The target is the very-short-patch-repair endonuclease from Mesorhizobium sp. YR577.

Target sequence: MTEGERKLWLELREFRRLYGIHVRRQAPLGPYIADFVIHERHLIIEVDGEHHFTATGHARDRKRDEWLASQGYKTLRFNTGELSDSFDGCVEEILRELGLMTGSEVTPTPNLSPQGGGGLC

Starting antibody Fv, numbered sequentially along each chain: VH: EVQLVESGGGLVQPGGSLRLSCAASEFTFSEYSMSWVRQAPGKGLEWVSVIYSSGSTYYADSVKGRFTISRDNSKNTLYLQMNSLRAEDTGVYYCARGDNDRIDYWGQGTLVTVSS VL: DIQMTQSPSSLSASVGDRVTITCQASQDIDDYLNWYQQKPGKAPKLLIFDASNLRTGVPSRFSASGSGTDFTFTISSLQPEDIATYYCHQDFDEHETFGQGTRLEIK

Predicted starting complex, target first:
């Protein structure tokens, strides 16, 4: 597991306690292995290395994402640079996708302390 | 309260087939993962298979290729098609509901006996 | 598959005793571990989820702790109705596994 994946996992594992959301890692889905999946929300989260910047890497990523979409999953993709430079922004994007954040810039860096119950009513 | 009622168990010869059903009620069936867990006589629990609301399925290695889990959300029913049955498949089969992968409700079980 | 090893496989204790059961995972599963109670002739029931969280309605004499590979389940003061087999269960990956079970009897 890369440094970026590990850092993101430490954040995502708290979603179960904070929001009641069970994030699995290294999940097999058909011919692919997802870095993180939330089955109940049909969401995949991927952390890409440098090979994903090539034309061949982009083509593989698109084919993978299209196949997973045919199975009902949406993929959020982050590269290691985004996780290094903008970690809190990456977490905010995940929270928005889950419907747990309404896109405000009022809280630019979330504190990791838990504050609420499970998901939205 | 959540109710899960299994049916379709019985006596079958090795190499035979059975289809188990589980009727679910008192919850929104389509929003939950559903599992089969079995228990051989006098033995512990063994996870068999799961199907998610997306339709994604996973199987224990001991049953992969022989068993097929499926669901019909319009009938609130979970199924397990069991083919090429072996003596070691004998046991009580529980239907179970998953809430974020935690198995939180279980049916009463249905007995499958594979014997000549 | 992730192997789950419970200890002991059986035990006998008196009403009022503190009972401890352990579960060890073959790899780090963080806190993706649940505890089930199965009374004779009945389906299992979920008691504790995510390593340490007591399910609503479960008596406070039940507790659990642990993370990583080593997990502990405790009954602080054993009651007659606690006669059962107890199982740990990992849901860390999609190939879920149970421990072999611990059969608890009252002396």
């Amino acid at each position: 597991m890369t440094e970026g994946e590990r850092k993101l996992w430490l954040e995502l594992r708290e979603f179960r306690r904070l929001y009641g959301i069970h994030v699995r890692r290294q999940a097999p889905l058909g011919p692919y292995i997802a870095d993180f999946v939330i089955h109940e929300r049909h969401l995949i989260i991927e952390v890409d290395g440098e090979h994903h910047f090539t034309a061949t890497g982009h083509a593989r990523d698109r084919k993978r994402d299209e196949w997973l979409a045919s199975q009902g999953y949406k993929t959020l993709r982050f590269n290691t640079g985004e996780l290094s430079d903008s970690f809190d922004g990456c977490v905010e994007e995940i929270l928005r996708e889950l419907g747990l954040m309404t896109g405000s810039e009022v809280t630019p860096t979330p504190n990791l302390s838990p504050q609420g119950g499970g998901g939205l009513c | 309260e959540v109710q899960l009622v299994e049916s379709g168990g019985g006596l079958v010869q090795p190499g035979g087939s059975l289809r188990l059903s589980c009727a679910a009620s008192e919850f929104t069936f389509s929003e939950y993962s559903m599992s089969w867990v079995r228990q051989a006589p006098g033995k512990g629990l063994e996870w068999v298979s799961v199907i998610y609301s997306s339709g994604s399925t996973y199987y224990a290695d001991s049953v992969k290729g022989r068993f097929t889990i499926s669901r019909d959300n319009s009938k609130n029913t979970l199924y397990l098609q069991m083919n090429s049955l072996r003596a070691e498949d004998t046991g009580v089969y529980y239907c179970a509901r998953g809430d974020n992968d935690r198995i939180d409700y279980w049916g009463q079980g249905t007995l499958v006996t594979v014997s000549s | 598959d992730i192997q789950m090893t419970q200890s002991p496989s059986s035990l006998s204790a008196s009403v009022g005793d503190r009972v401890t059961i352990t579960c060890q995972a073959s790899q780090d599963i963080d806190d993706y571990l649940n505890w089930y109670q199965q009374k004779p002739g009945k389906a299992p029931k979920l008691l504790i989820f995510d390593a340490s969280n007591l399910r609503t309605g479960v008596p406070s004499r039940f507790s659990a702790s642990g993370s990583g590979t080593d997990f502990t389940f405790t009954i602080s003061s054993l009651q007659p109705e606690d006669i059962a087999t107890y199982y740990c269960h990992q849901d860390f990956d999609e190939h879920e596994t149970f421990g072999q079970g611990t059969r608890l009897e009252i002396k």

All structures and binding outcomes described here are computed predictions, not experimental measurements.

## Mutant 1

The edit H:Arg102Gly in CDR-H3 sends computed binding sharply down (H: and L: mark the binder's heavy and light chains; target residues have no prefix). The arginine only grazes Gly20, yet the mutant cannot be placed reliably on the target. So small a contact does not explain the loss, and the arginine stays.

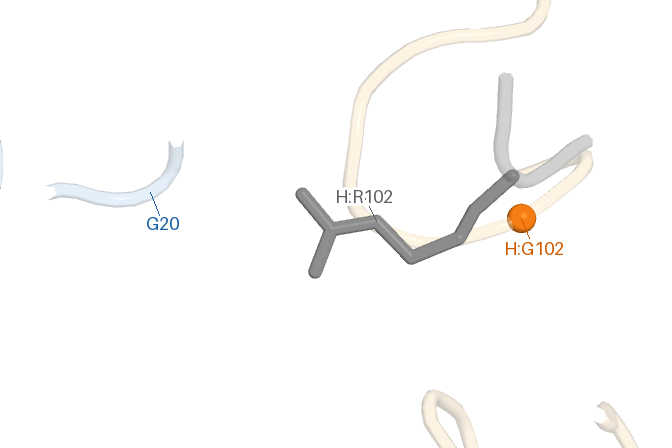
H:Arg102Gly near Gly20, overlaid on the earlier pose, with the old side chain gray, the new one orange and target residues blue. In every panel, a dashed line is a polar contact in that particular model; a bond that most other predictions lack is treated as absent in the text.

## Mutant 2

With L:Tyr32Phe in CDR-L1, predicted affinity rises, and the edit is kept. The ring still lies against Arg16 and His22, but loses its Trp9 contact and the hydroxyl's hydrogen bond to the Val23 backbone. Elsewhere, H:Asn100 gains a hydrogen bond to Glu40. The ring appears to matter more here than the hydroxyl.

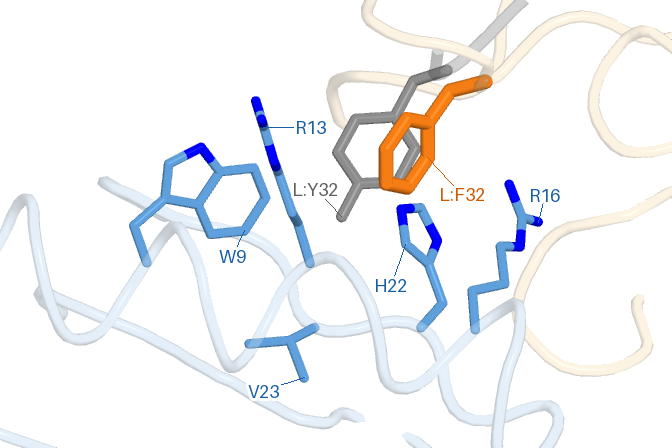
L:Tyr32Phe with Trp9, Arg13, Arg16, His22 and Val23.

## Mutant 3

H:Ser56Met in CDR-H2 scores above the best design so far and is carried forward. Serine's hydrogen bond to Tyr73 gives way to methionine packing against Leu29 and Gln71. The longer, nonpolar side chain probably covers this partly hydrophobic patch better.

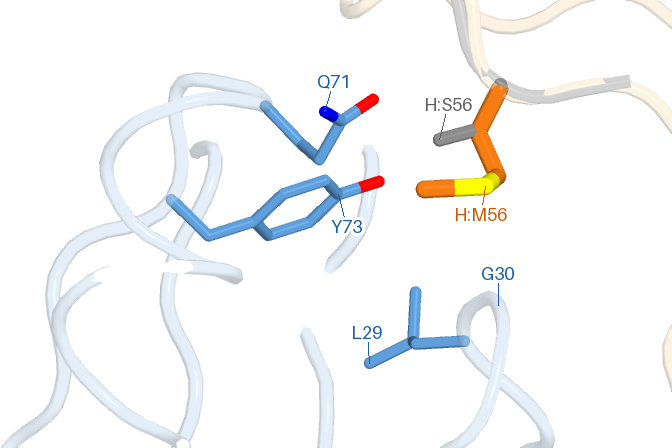
H:Ser56Met with Leu29, Gln71 and Tyr73, the earlier binder overlaid on the new pose.

## Mutant 4

Combining H:Tyr32Trp, H:Ser33His, H:Tyr52Gly and H:Gly98Ala makes predicted affinity fall steeply, and none is kept. In CDR-H2, glycine removes a tyrosine that hydrogen-bonds to Arg24 and rests against His39. The other edits enlarge residues that only brush Glu40. No dependable pose emerges, so lost contacts and crowding both remain possible causes.

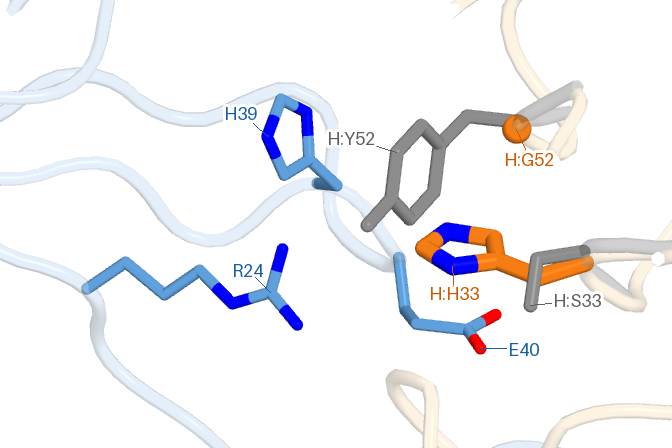
H:Ser33His and H:Tyr52Gly overlaid on the earlier pose, with Arg24, His39 and Glu40.

## Mutant 5

A mutant carrying H:Tyr52Val, H:Gly98Ile, H:Asp101Ser and L:Leu54Val is predicted to bind far more weakly and is discarded. H:Val52 still meets His39 but cannot hydrogen-bond to Arg24, while H:Ser101 in CDR-H3 replaces a salt bridge to Arg24 with a hydrogen bond. The other two new residues make no lasting contact, and the pose shifts. A poorer hold on Arg24 is a plausible cause, though no edit is isolated.

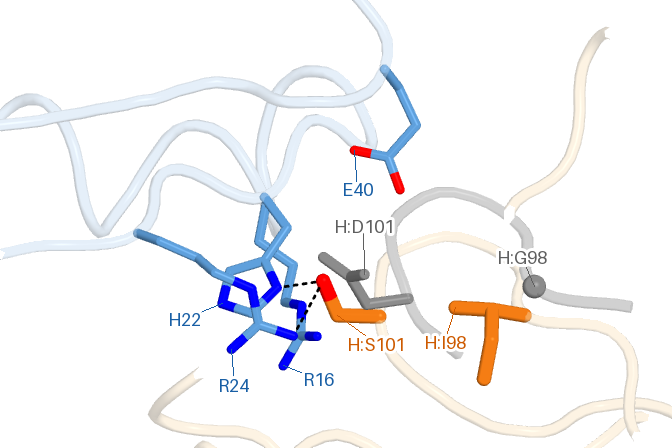
H:Asp101Ser and H:Gly98Ile with Arg16, His22, Arg24 and Glu40.

## Mutant 6

Computed binding goes far down with H:Thr28Arg, H:Tyr58Trp, H:Arg97Ser and H:Arg102Val, so all are dropped. H:Trp58 in CDR-H2 adds contact with Leu29 but forfeits a hydrogen bond to the Pro28 backbone. H:Arg102 by now lies against Arg16 and Leu120, whereas the shorter valine scarcely reaches Arg16. Neither H:Arg28 nor H:Ser97 engages the target steadily, and the loss cannot be assigned to one edit.

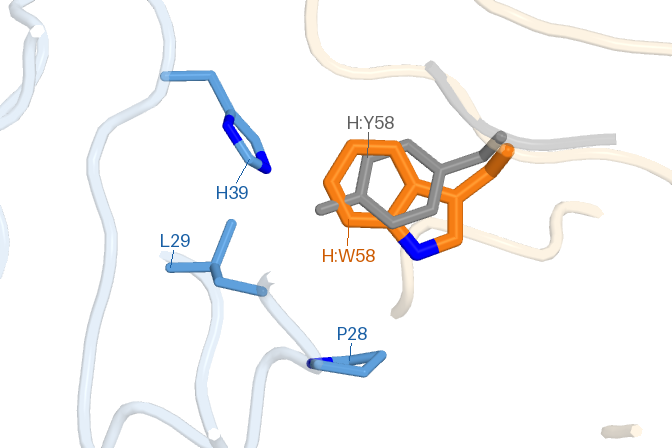
H:Tyr58Trp with Pro28, Leu29 and His39.

## Mutant 7

The set H:Tyr52Leu, H:Tyr58Trp, H:Asn100Arg and L:Asp91Arg scores far below the best design so far and is not retained. It yields no reliable pose. The replaced side chains supplied hydrogen bonds to Arg24 and the target backbone, plus a salt bridge from L:Asp91 to Arg16. Adding arginines opposite an arginine-rich surface may also cause repulsion.

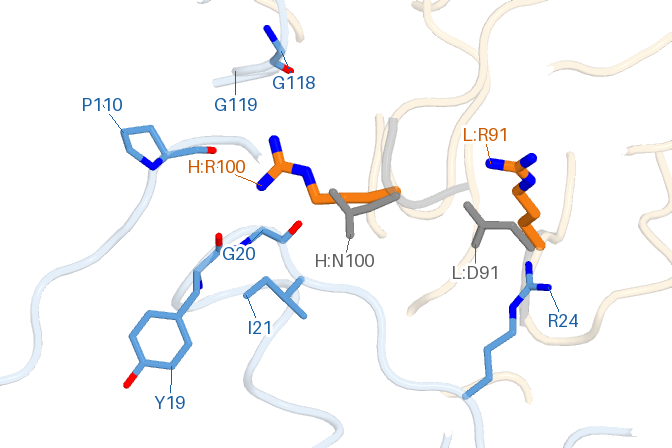
H:Asn100Arg and L:Asp91Arg overlaid on the earlier pose, with target residues including Tyr19, Gly20, Ile21 and Arg24.

## Mutant 8

Predicted affinity falls with L:Asp91Glu in CDR-L3, and aspartate stays. Glutamate preserves the Arg16 salt bridge and hydrogen-bonds to His22, but the backbone hydrogen bond to Arg24 disappears and the pose moves. Since the charge is unchanged, the extra length probably fits less well.

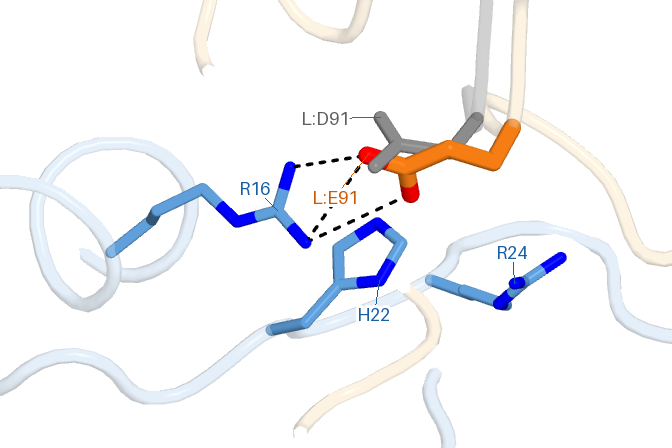
L:Asp91Glu with Arg16, His22 and Arg24.

## Mutant 9

The H:Arg102Asp mutant is predicted to bind more weakly and is set aside. Aspartate turns a like-charge encounter with Arg16 into a salt bridge, but gives up packing against Arg16 and Leu120, and the binder shifts. Surface contact seems to count for more here than opposite charge alone.

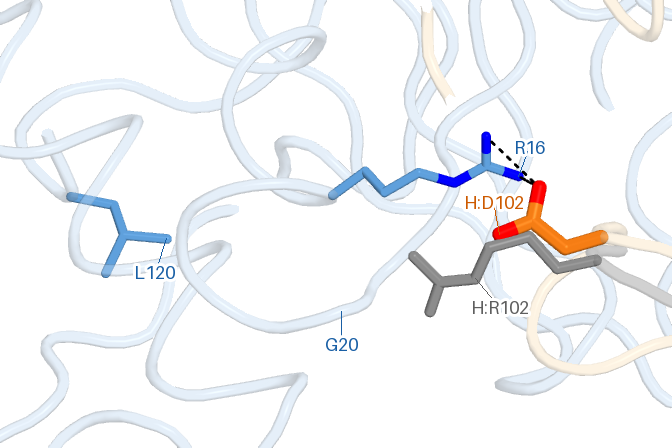
H:Arg102Asp with Arg16, Gly20 and Leu120.

## Mutant 10

H:Phe27Thr in CDR-H1 leaves computed binding essentially unchanged and is not adopted. Neither side chain makes a persistent target contact, which fits the neutral result.

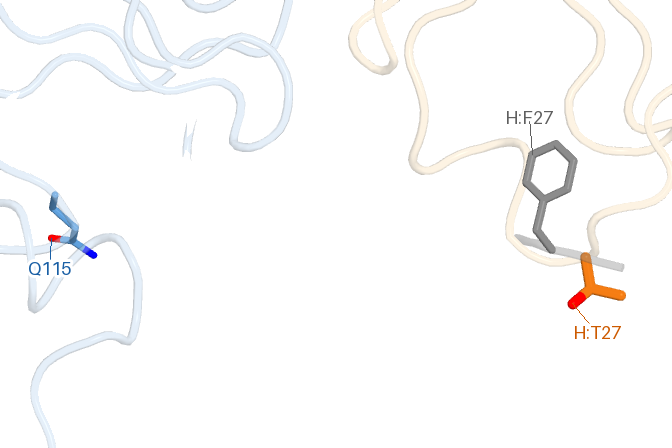
H:Phe27Thr with Gln115.

## Mutant 11

When H:Arg102Tyr is paired with L:Asp50Leu, computed binding goes up, and both are kept. Tyrosine lies against Arg16 and hydrogen-bonds to it without a like charge, and also contacts Pro114. In CDR-L2, leucine surrenders a salt bridge to Arg16 but packs along both Arg16 and Arg17. Bulky, uncharged groups may suit these helical arginines, although the two contributions cannot be separated.

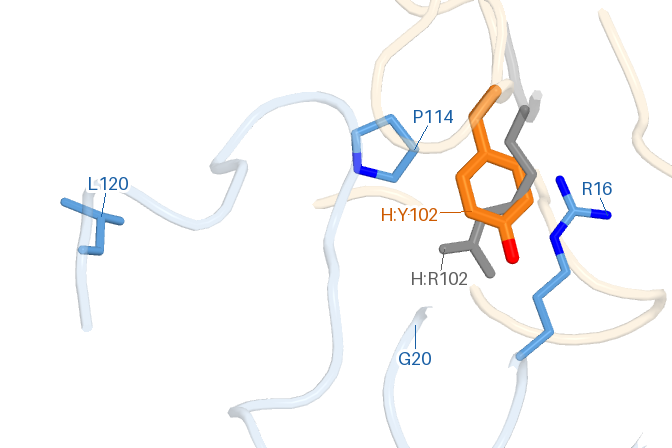
H:Arg102Tyr with Arg16, Gly20, Pro114 and Leu120.

## Mutant 12

H:Asp104Phe in CDR-H3 scores about level with the best design so far, so aspartate remains. Phenylalanine keeps the Pro114 contact and adds Gln115. Extra contact with this glycine- and proline-rich tail apparently offers little.

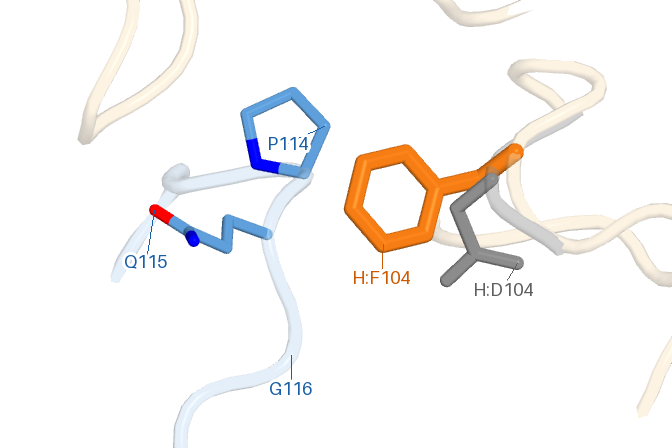
H:Asp104Phe with Pro114, Gln115 and Gly116.

## Mutant 13

With H:Tyr58Asp, H:Asn100Gln, L:Asp30Ala and L:His95Pro, the Fv is predicted to bind more tightly, and all four are carried forward. The edited sites mostly lose interactions. H:Asp58 retains only packing against Pro28, H:Gln100 loses a backbone hydrogen bond to Arg16, and L:Ala30 touches Arg13 without the former salt bridge. L:Pro95, like the histidine, has no stable target contact.

Elsewhere, salt bridges form from L:Asp28 to Arg13 and from L:Asp93 to Arg25, and H:Met56 reaches Trp67, while hydrogen bonds to His39 and His42 are lost. The gains may outweigh the losses, but no single edit can be credited.

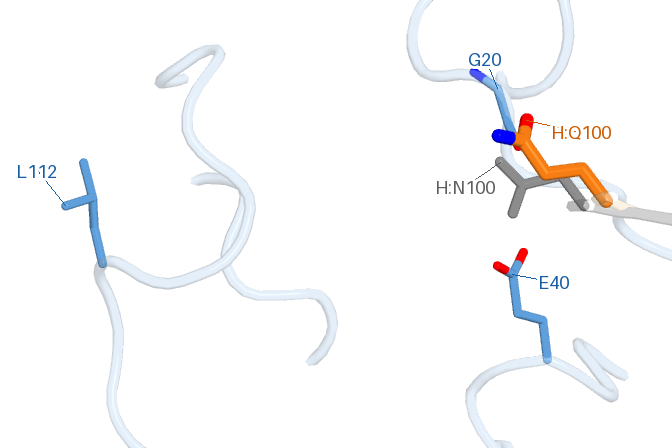
H:Asn100Gln with Gly20, Glu40 and Leu112.

## Mutant 14

H:Asp101Tyr together with H:Tyr102Leu brings a large fall in predicted affinity, and neither is kept. H:Tyr101 spreads over His22, Arg24 and His39, exchanging a hydrogen bond to His22 for one to the His39 backbone. H:Leu102 hardly contacts Arg16, and L:Leu50 loses Arg17. A looser hold on these arginines, or the removal of an acid near Arg24, could be responsible.

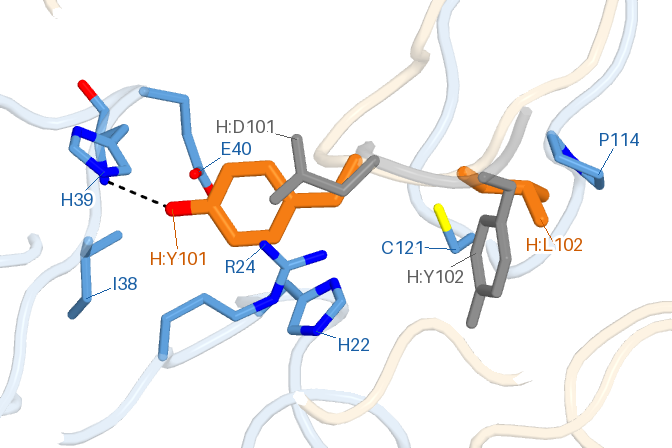
H:Asp101Tyr and H:Tyr102Leu with target residues including His22, Arg24, His39 and Glu40.

## The best design and what the predictions favor

Mutant 13 is the best design overall, with predicted affinity far above that of the start. It carries H:Ser56Met, H:Tyr58Asp, H:Asn100Gln, H:Arg102Tyr, L:Asp30Ala, L:Tyr32Phe, L:Asp50Leu and L:His95Pro.

Final sequence: VH: EVQLVESGGGLVQPGGSLRLSCAASEFTFSEYSMSWVRQAPGKGLEWVSVIYSSGMTDYADSVKGRFTISRDNSKNTLYLQMNSLRAEDTGVYYCARGDQDYIDYWGQGTLVTVSS VL: DIQMTQSPSSLSASVGDRVTITCQASQDIADFLNWYQQKPGKAPKLLIFLASNLRTGVPSRFSASGSGTDFTFTISSLQPEDIATYYCHQDFDEPETFGQGTRLEIK

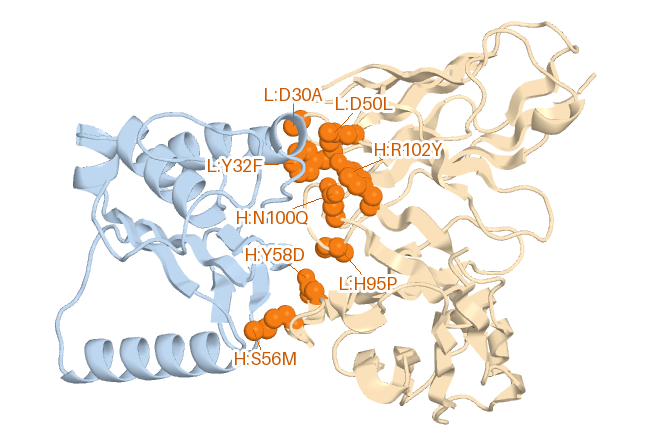
The final complex, with the target pale blue, the binder pale orange and side chains that differ from the start as orange spheres.

The predictions favor meeting this arginine-rich surface with both acids and uncharged packing groups. In the confidently modelled final interface, L:Asp28 pairs with Arg13, L:Asp91 with Arg16, L:Asp93 with Arg25, and L:Glu94 and L:Glu96 with Arg24. L:Phe32, L:Leu50 and H:Tyr102 surround Arg16, while L:Phe92 covers Trp9 and Arg25. H:Tyr52 links Arg24 and His39, H:Asp101 hydrogen-bonds to His22, and H:Ser54 to Tyr73. The clearest preferences, each from a single edit, are the plain aromatic ring of L:Phe32 and the long nonpolar side chain of H:Met56, which ends up against Leu29, Trp67, Gln71 and Tyr73.

The predictions disfavor lengthening L:Asp91 or giving heavy-chain position 102 a side chain that cannot pack against Arg16, even one that forms a salt bridge. On the less certain evidence of combined edits, they also favor keeping H:Tyr52 and H:Asp101 and avoiding new arginines opposite the target's own.